# Substitutions in an antibody Fv designed against a DUF5666 domain-containing protein

The target, a DUF5666 domain-containing protein from a Gemmatimonadales bacterium: MSKLLIGAGVLTGALHHGWADYDSDRAFTLEGTIRKVEYVNPHVLVQVRPAADTTRIWLAVLAPPSRMTRRGLPQDSVRVGQSATLYGYPHREHSDEMRTERITIGDRTTELR

The starting Fv: VH: QVQLVQSGAEVKKPGESVKVSCKASGYTFNFFKIHWVRQAPGQGLEWMGWIYPGNGNTQYNEKFKGRVTITADKSTSTAYMELSSLRSEDTAVYYCARSPFTIDYWGQGTTVTVSS VL: DIQMTQSPSSLSASVGDRVTITCKASQNIYEDLAWYQQKPGKAPKLLISSATALRSGVPSRFSGSGSGTDFTLTISSLQPEDFATYFCQQDFTTPLTFGQGTKVEIK

This is the structural model for those sequences.
């Protein structure tokens, strides 16, 4: 039985697959230092070295550049060496990968969703 | 599980072109770069370039600029590398590989033999 | 272009030996160095990223150290499955460049 109701909102579900890979039931906070930044479409990526375990490296998926900029995080405000606190959801299958709902740099917290 | 599955071996003559495919699965294809790296027999690894499927941006090693074209088809999650004006020194295993920052997963490789 | 020079080019070792491989960059690459293992007929496998970060699933006998221009991969107690060629690679700037490789062979 493999009949799929393709027309019943499946296209909207397929267009949101980027969040479906992340477990919203296991929200968490990652504190660390930004090691690398790719400020490009479709999503800004940052590499974070956790303060609690410097032998690990995390990949954090942020928002598209246009949303980042609109919310006050243009390219030059997200830099290598900054301390950051990231709140979001771990990837369901890949270790040390997250999708980020909000990020704090300095005393400024920015919503990315 | 991340997988990169490449097309089969190719035998070519000098002056021809080759196009190698790399089908990705197990992750969001648009989020990460696909690199192409080759390894001639008994030699080290040589980076050829990358594509960012999500925005179509590419960067090429200048050594290959003008002969290599890297493309991606988002609808099939497949990257392609085409090398033109083949020479015997282009005989190598060609790998695709993905990176978010560091290359972390590699395809199985595609042997391209250019024989005179 | 950033040249990556590995040493030694080959070495012979026995199971249980401590193995050290060095990699030197022609300019400062900070911590932007990866180590790969490659077995004959196979694609490279990522062992270590960012000079010291052990990839998930890689045995803890592998470790990386260094920064700037001088980097080291260490295998604390060599196992039969570790006989392979090892490459360093800088990911600081394009073109991405690899060391020439270090072949680790059974003594």
């Amino acid at each position: 039985m493999s009949k799929l109701l393709i027309g019943a909102g499946v296209l909207t579900g397929a267009l949101h697959h980027g969040w479906a890979d992340y477990d919203s039931d296991r929200a968490f906070t990652l504190e660390g230092t930004i090691r690398k930044v790719e400020y490009v479409n479709p999503h800004v990526l940052v590499q974070v070295r956790p303060a609690a375990d410097t032998t690990r490296i995390w990949l954090a998926v942020l928002a598209p550049p246009s949303r980042m900029t609109r919310r006050g995080l243009p390219q030059d405000s997200v830099r290598v060496g900054q301390s950051a606190t990231l709140y979001g959801y771990p990837h369901r299958e890949h270790s040390d990968e997250m999708r980020t709902e909000r990020i704090t740099i300095g005393d400024r917290t920015t919503e990315l969703r | 599980q991340v997988q990169l599955v490449q097309s089969g071996a190719e035998v070519k003559k000098p002056g021809e072109s080759v196009k190698v495919s790399c089908k990705a699965s197990g992750y969001t294809f648009n989020f990460f770069k696909i690199h192409w790296v080759r390894q001639a027999p008994g030699q080290g690894l040589e980076w050829m370039g990358w594509i960012y499927p999500g925005n179509g941006n590419t960067q090429y090693n200048e050594k290959f600029k003008g002969r290599v074209t890297i493309t991606a088809d988002k609808s099939t999650s497949t990257a392609y590398m085409e090398l033109s004006s083949l020479r015997s020194e282009d005989t190598a295993v060609y790998y695709c590989a993905r990176s978010p920052f560091t290359i972390d997963y590699w395809g199985q490789g595609t042997t391209v033999t250019v024989s005179s | 272009d950033i040249q990556m020079t590995q040493s030694p080019s080959s070495l012979s070792a026995s199971v249980g030996d401590r193995v050290t491989i060095t990699c030197k960059a022609s300019q400062n690459i900070y911590e932007d160095l990866a180590w790969y293992q490659q077995k004959p007929g196979k694609a490279p496998k990522l062992l270590i990223s960012s000079a010291t970060a052990l990839r998930s699933g890689v045995p803890s006998r592998f470790s990386g150290s260094g920064s700037g221009t001088d980097f080291t991969l260490t295998i604390s107690s060599l196992q039969p499955e570790d006989f392979a060629t090892y490459f360093c690679q800088q990911d600081f700037t394009t073109p991405l460049t690899f060391g020439q490789g270090t072949k680790v062979e059974i003594k």

The site centres on target strands carrying charged R35, K36, E38 and R49 alongside hydrophobic L45 and L59, with neighbouring loops around P42, I57 and H94. Residues labelled VH or VL belong to the binder, and numbering is sequential along each chain. All structures and binding outcomes here come from computational prediction, and none has been measured.

## VH F31→W

Is VH F31→W a substitution I'd regret ordering? No, it is predicted to improve binding.

In CDR-H1, phenylalanine rests against target P42 and H43. Tryptophan keeps both contacts, reaches target G18, Y22, V61 and R99, and hydrogen-bonds to H43. Its larger ring probably fills space that phenylalanine leaves empty. This candidate becomes the best design so far.

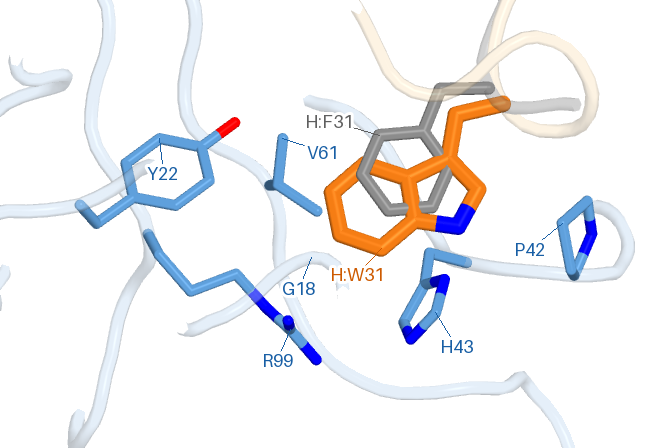
VH F31→W, with the old side chain in gray, the new one in orange, and target G18, Y22, P42, H43, V61 and R99 in blue. Only one of the repeated predictions is pictured each time, with dashes for its possible hydrogen bonds; the description keeps to bonds found in a majority of the models.

## VH F101→H

Suppose VH F101→H is introduced. What happens to binding? It is predicted to weaken greatly.

This CDR-H3 phenylalanine lies across target K36, V37, E38, L45, V46, Q47 and L59. With histidine, the Fv cannot be placed reliably, so there are no new contacts to compare. A smaller, more polar ring may cover this strand surface poorly. VH F101 stays.

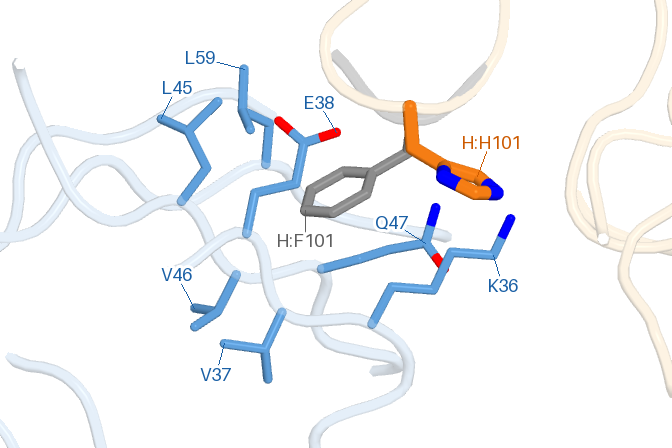
VH F101→H laid onto the earlier design's pose, among target K36, V37, E38, L45, V46, Q47 and L59.

## VL S56→V

What is the expected outcome of VL S56→V? Predicted binding is about the same.

The CDR-L2 serine hydrogen-bonds to target S95, whereas valine, having no hydroxyl, simply sits against it. One modest contact appears to replace another, and the substitution is not kept.

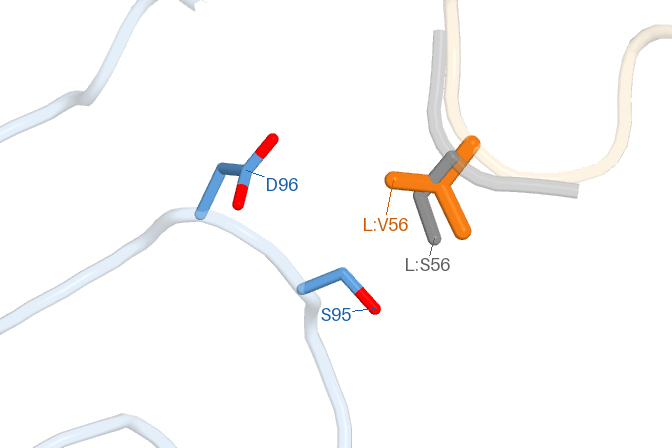
VL S56→V beside target S95 and D96.

## VH G54→D + VH Y105→D

Would I regret ordering VH G54→D + VH Y105→D? Probably, since modelled binding gets worse.

VH G54 in CDR-H2 only grazes target P42, as VH Y105 in CDR-H3 does target H94. The new aspartates respectively pack against P42 and hydrogen-bond to H94. Elsewhere, VH T28 gains a backbone hydrogen bond to target D21, and VH R98 gains a hydrogen bond to target H94 and a salt bridge to target E97.

However, hydrogen bonds involving backbone atoms disappear between VH N55 and target N41, VL S50 and target R49, and VL D91 and target K36. Such scattered changes suggest that the Fv shifts into a poorer fit. Neither substitution can be blamed alone, and both are dropped.

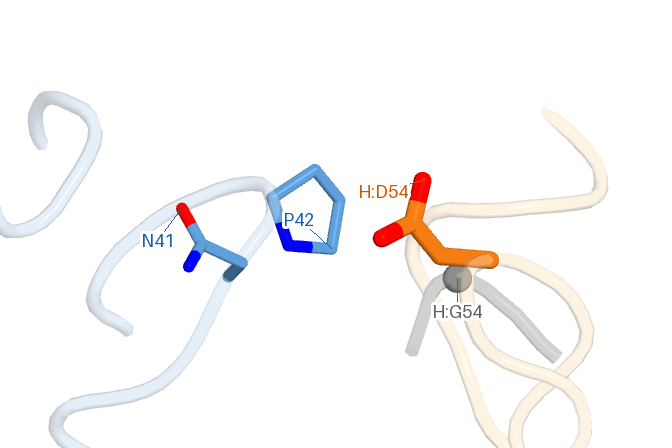
VH G54→D beside target N41 and P42.

## VH F101→Y

If VH F101→Y is introduced, how does binding respond? The prediction is a large loss.

Tyrosine adds only a hydroxyl to the ring that covers target L45, L59 and their neighbours, yet no dependable bound arrangement emerges. The site may lack either room or a hydrogen-bond partner for that group. Phenylalanine is retained.

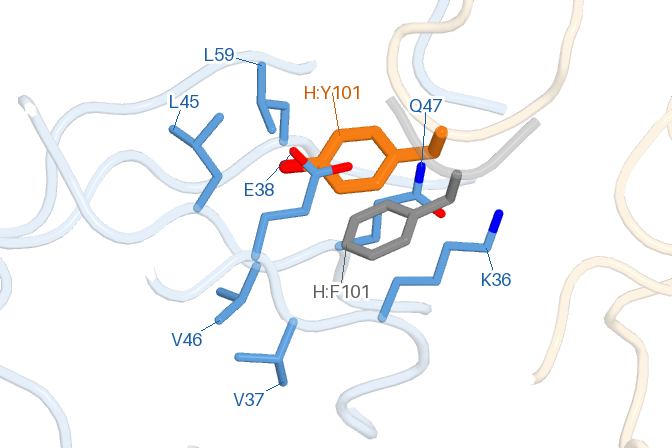
VH F101→Y with target K36, V37, E38, L45, V46, Q47 and L59.

## VL T52→N + VL S56→D

What should we expect from VL T52→N + VL S56→D? Binding is predicted to improve.

Both positions are in CDR-L2. VL N52 preserves threonine's hydrogen bond to target R49 and adds one to the backbone of target T54. VL D56 preserves serine's hydrogen bond to target S95 and also packs against it. A salt bridge between VL D32 and target R35 is lost.

Slightly longer polar side chains may reach these target loops more easily, though the credit cannot be assigned to either one. Both are carried forward with VH W31.

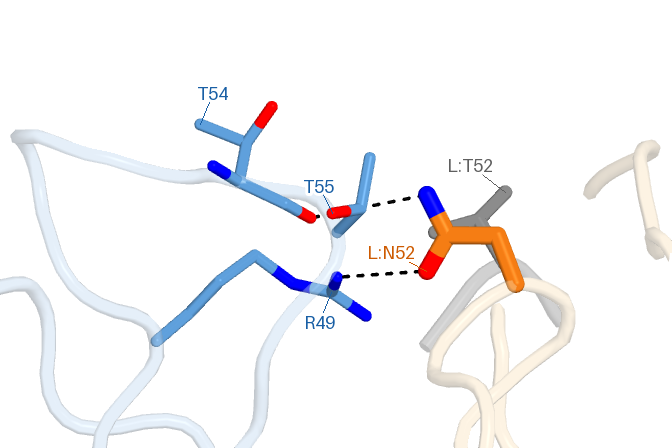
VL T52→N with target R49, T54 and T55.

## VL D91→E

Is VL D91→E an order I'd regret? Not really, as computed binding is essentially unchanged.

Either acid at this CDR-L3 position makes a salt bridge and a backbone hydrogen bond to target K36. With glutamate, VL D32 regains its salt bridge to target R35, while VL N52 loses its bond to target T54. The flexible lysine seems to accommodate both lengths. The best design so far keeps aspartate.

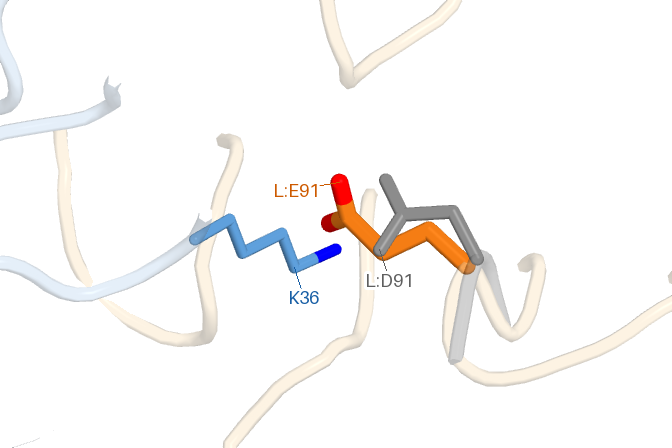
VL D91→E beside target K36.

## VL Y30→G + VL D91→E

Suppose VL Y30→G + VL D91→E go in together. What happens to binding? Little change is predicted.

Neither tyrosine nor glycine at VL 30, in CDR-L1, makes a lasting target contact, which may explain why the ring is dispensable. VL E91 keeps both links to target K36. VH T28 gains contact with target H17, while VL D32 stops packing against target K36 and VL N52 loses its bond to target T54. Neither substitution is kept.

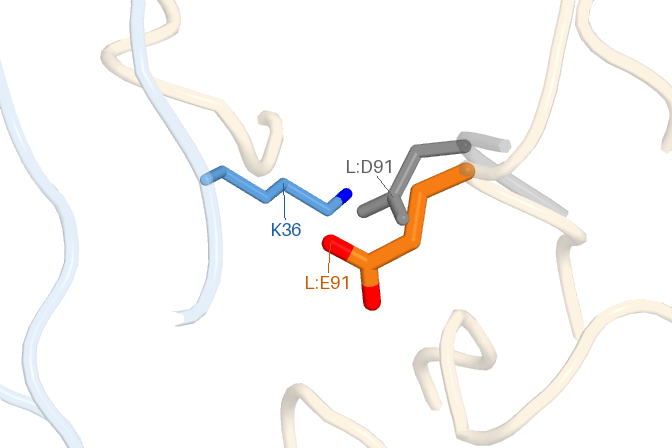
VL D91→E in this candidate, with target K36.

## VH F32→D + VH F101→L

What is the expected effect of VH F32→D + VH F101→L? Modelled binding is greatly diminished.

VH F32 in CDR-H1 and VH F101 both cover target L45 and L59. The candidate's placement is too uncertain to give new contacts. Aspartate would bring a charge to a hydrophobic patch, and leucine lacks a broad, flat face, so either or both could be responsible. Both phenylalanines stay.

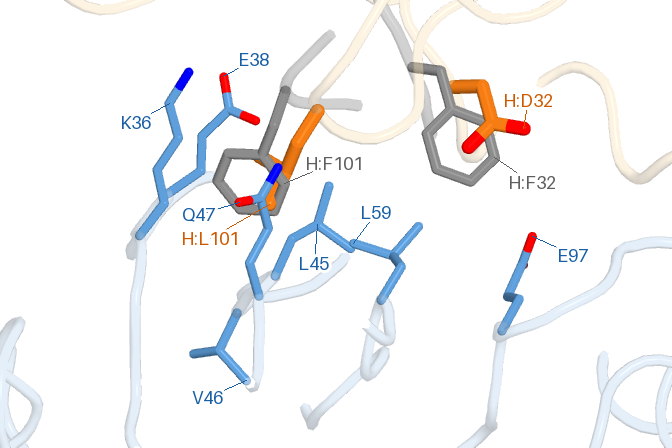
VH F32→D + VH F101→L with target K36, E38, L45, V46, Q47, L59 and E97.

## VH G26→T

Would ordering VH G26→T be cause for regret? Probably, because predicted binding weakens.

In the best design so far, this CDR-H1 glycine lightly brushes target H16 and H94, while threonine brushes target D21 instead. These faint contacts do not explain the result. Possibly the loop needs a backbone shape that a β-branched residue adopts poorly. Glycine remains.

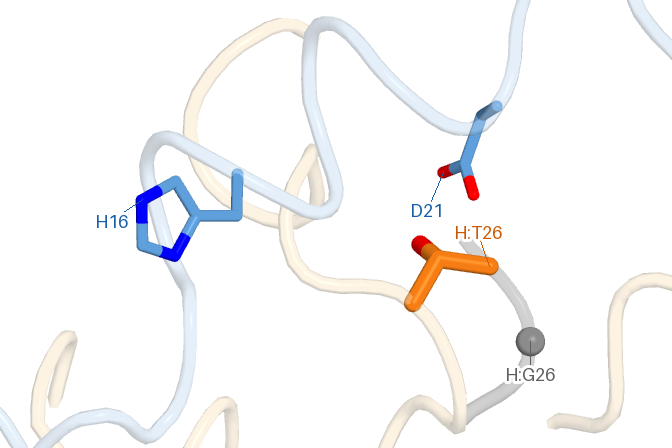
VH G26→T with target H16 and D21.

## VH F101→Y, with VL N52 and D56 present

Suppose VH F101→Y is tried again, now with the altered CDR-L2. How does binding fare? It is again predicted to fall sharply.

Phenylalanine's broad contact with the target strands once more gives way to a complex that cannot be modelled with confidence. The VL substitutions do not compensate, which suggests a problem local to the ring. The candidate is set aside.

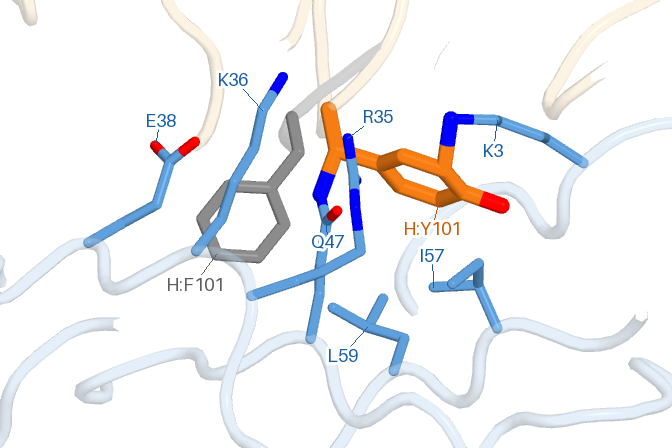
VH F101→Y with target K3, R35, K36, E38, Q47, I57 and L59.

## VH Y52→R

What outcome is expected for VH Y52→R? Predicted binding improves.

The CDR-H2 tyrosine hydrogen-bonds to target E38 and leans on target V40. Arginine keeps the V40 contact and forms a salt bridge with E38, which also pairs with VH K33. The gain plausibly comes from adding a complementary charge while preserving packing. VH R52 joins the best design so far.

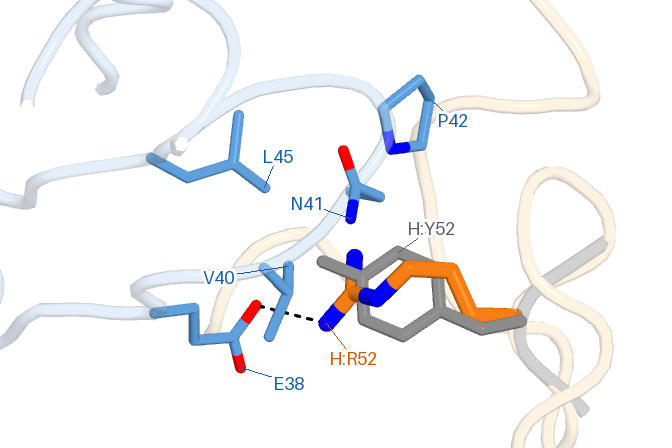
VH Y52→R with target E38, V40, N41, P42 and L45.

## VH F101→R

Is VH F101→R something I'd regret ordering? Very likely, as computed binding is far worse.

Target E38 is among phenylalanine's neighbours and could in principle pair with arginine, but the same surface includes positive K36 and hydrophobic L45 and L59. No trustworthy complex is obtained. A flexible, charged side chain is probably a poor stand-in for the nonpolar ring, which stays.

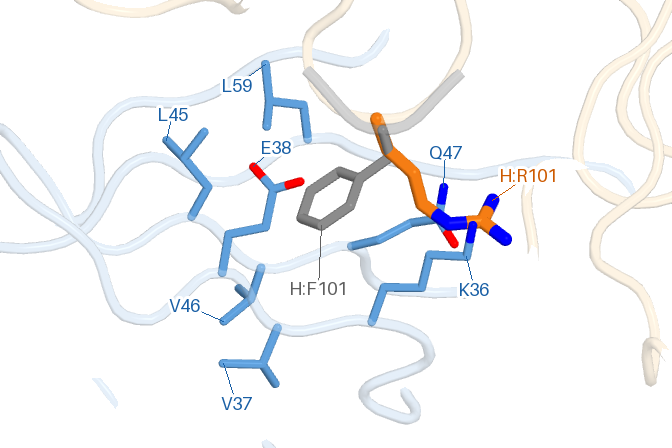
VH F101→R laid onto the earlier design's pose, among target K36, V37, E38, L45, V46, Q47 and L59.

## VH G26→N

If the binder takes VH G26→N, what happens to binding? Hardly any change is predicted.

VH G26 now makes a backbone hydrogen bond to target H94, and asparagine preserves it, although VH Q1 loses its backbone bond to target E93. Asparagine adopts glycine-like backbone angles more readily than threonine, which could explain their different outcomes. It is not carried forward.

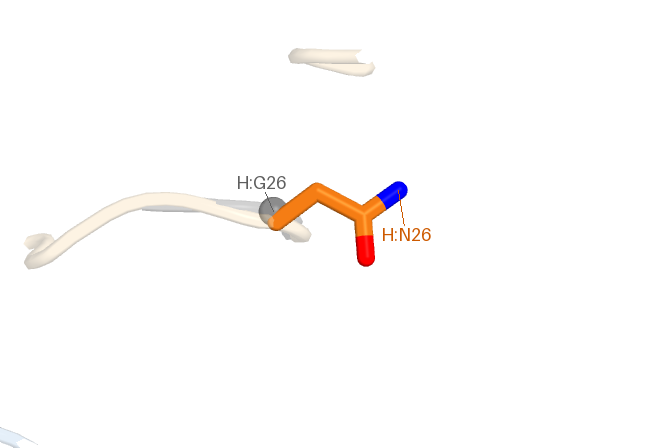
VH G26→N, with no target residue near enough to be drawn.

## VL A53→H + VL D56→N

What can we expect of VL A53→H + VL D56→N? Modelled binding stays about level.

In CDR-L2, VL A53 sits against target R56 and I57. Histidine keeps those contacts, adds target D96, and hydrogen-bonds to R56, D96 and the I57 backbone. VL N56 packs and hydrogen-bonds with target S95 just as aspartate does.

The added contacts bring no clear benefit, perhaps because they only repay the cost of stripping water from polar groups. Neither substitution is kept.

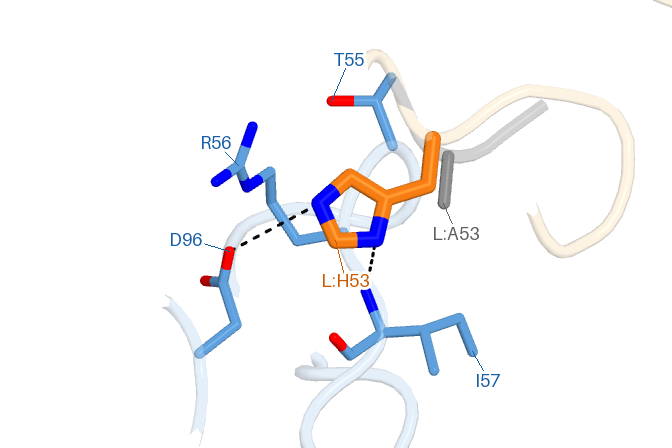
VL A53→H with target T55, R56, I57 and D96.

## VH N55→D

Would I be sorry to have ordered VH N55→D? Probably, since binding is predicted to worsen.

The CDR-H2 asparagine rests against target N41 and hydrogen-bonds to its backbone. Aspartate only skims target V40 and N41, and the salt bridge from VH R52 to target E38 also disappears. Asparagine's amide can donate a hydrogen bond where a carboxylate cannot, so losing that donor may loosen the loop. VH N55 stays.

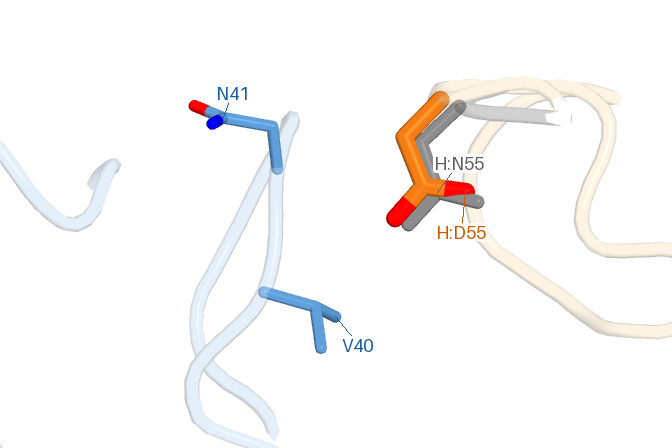
VH N55→D beside target V40 and N41.

## The resulting design

The best design overall carries VH F31→W + VH Y52→R + VL T52→N + VL S56→D. It is predicted to bind far better than the starting Fv, and its interface is modelled with confidence.

Its sequence: VH: QVQLVQSGAEVKKPGESVKVSCKASGYTFNWFKIHWVRQAPGQGLEWMGWIRPGNGNTQYNEKFKGRVTITADKSTSTAYMELSSLRSEDTAVYYCARSPFTIDYWGQGTTVTVSS VL: DIQMTQSPSSLSASVGDRVTITCKASQNIYEDLAWYQQKPGKAPKLLISSANALRDGVPSRFSGSGSGTDFTLTISSLQPEDFATYFCQQDFTTPLTFGQGTKVEIK

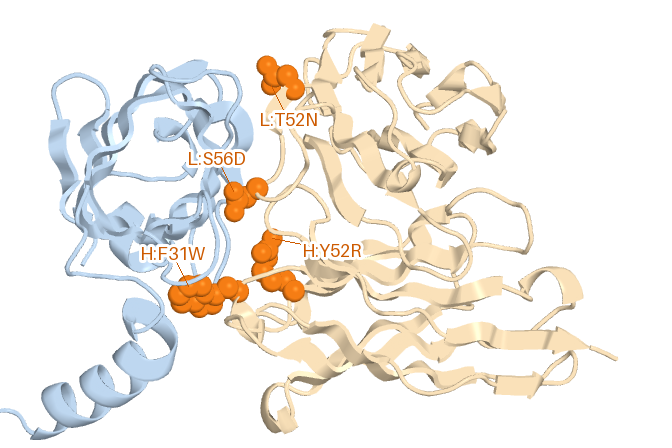
The whole final complex, with the target in pale blue, the binder in pale orange and the side chains that differ from the start as orange spheres.

## What this target wants from a binder

The predictions favor an aromatic core. VH F101 and VH F32 cover target L45 and L59, while the larger tryptophan at VH 31 reaches the surface around target Y22, P42, H43 and V61.

Around that core, they favor complementary charges: VH K33 and R52 for target E38, VL E31 for target R35, and VL D32 with either acid at VL 91 for target K36. At the edges they favor hydrogen-bonding side chains, with VH N55 at the target N41 backbone and the pair VL N52 and D56 at target R49, T54 and S95. VL 56 appears fairly tolerant.

The predictions argue most strongly against replacing VH F101, even with tyrosine. They also disfavor threonine at VH 26, aspartate at VH 55, and the combinations VH G54→D + VH Y105→D and VH F32→D + VH F101→L. Extra contacts alone do not ensure better predicted binding: the favored substitutions keep the old residue's target partners and build on them.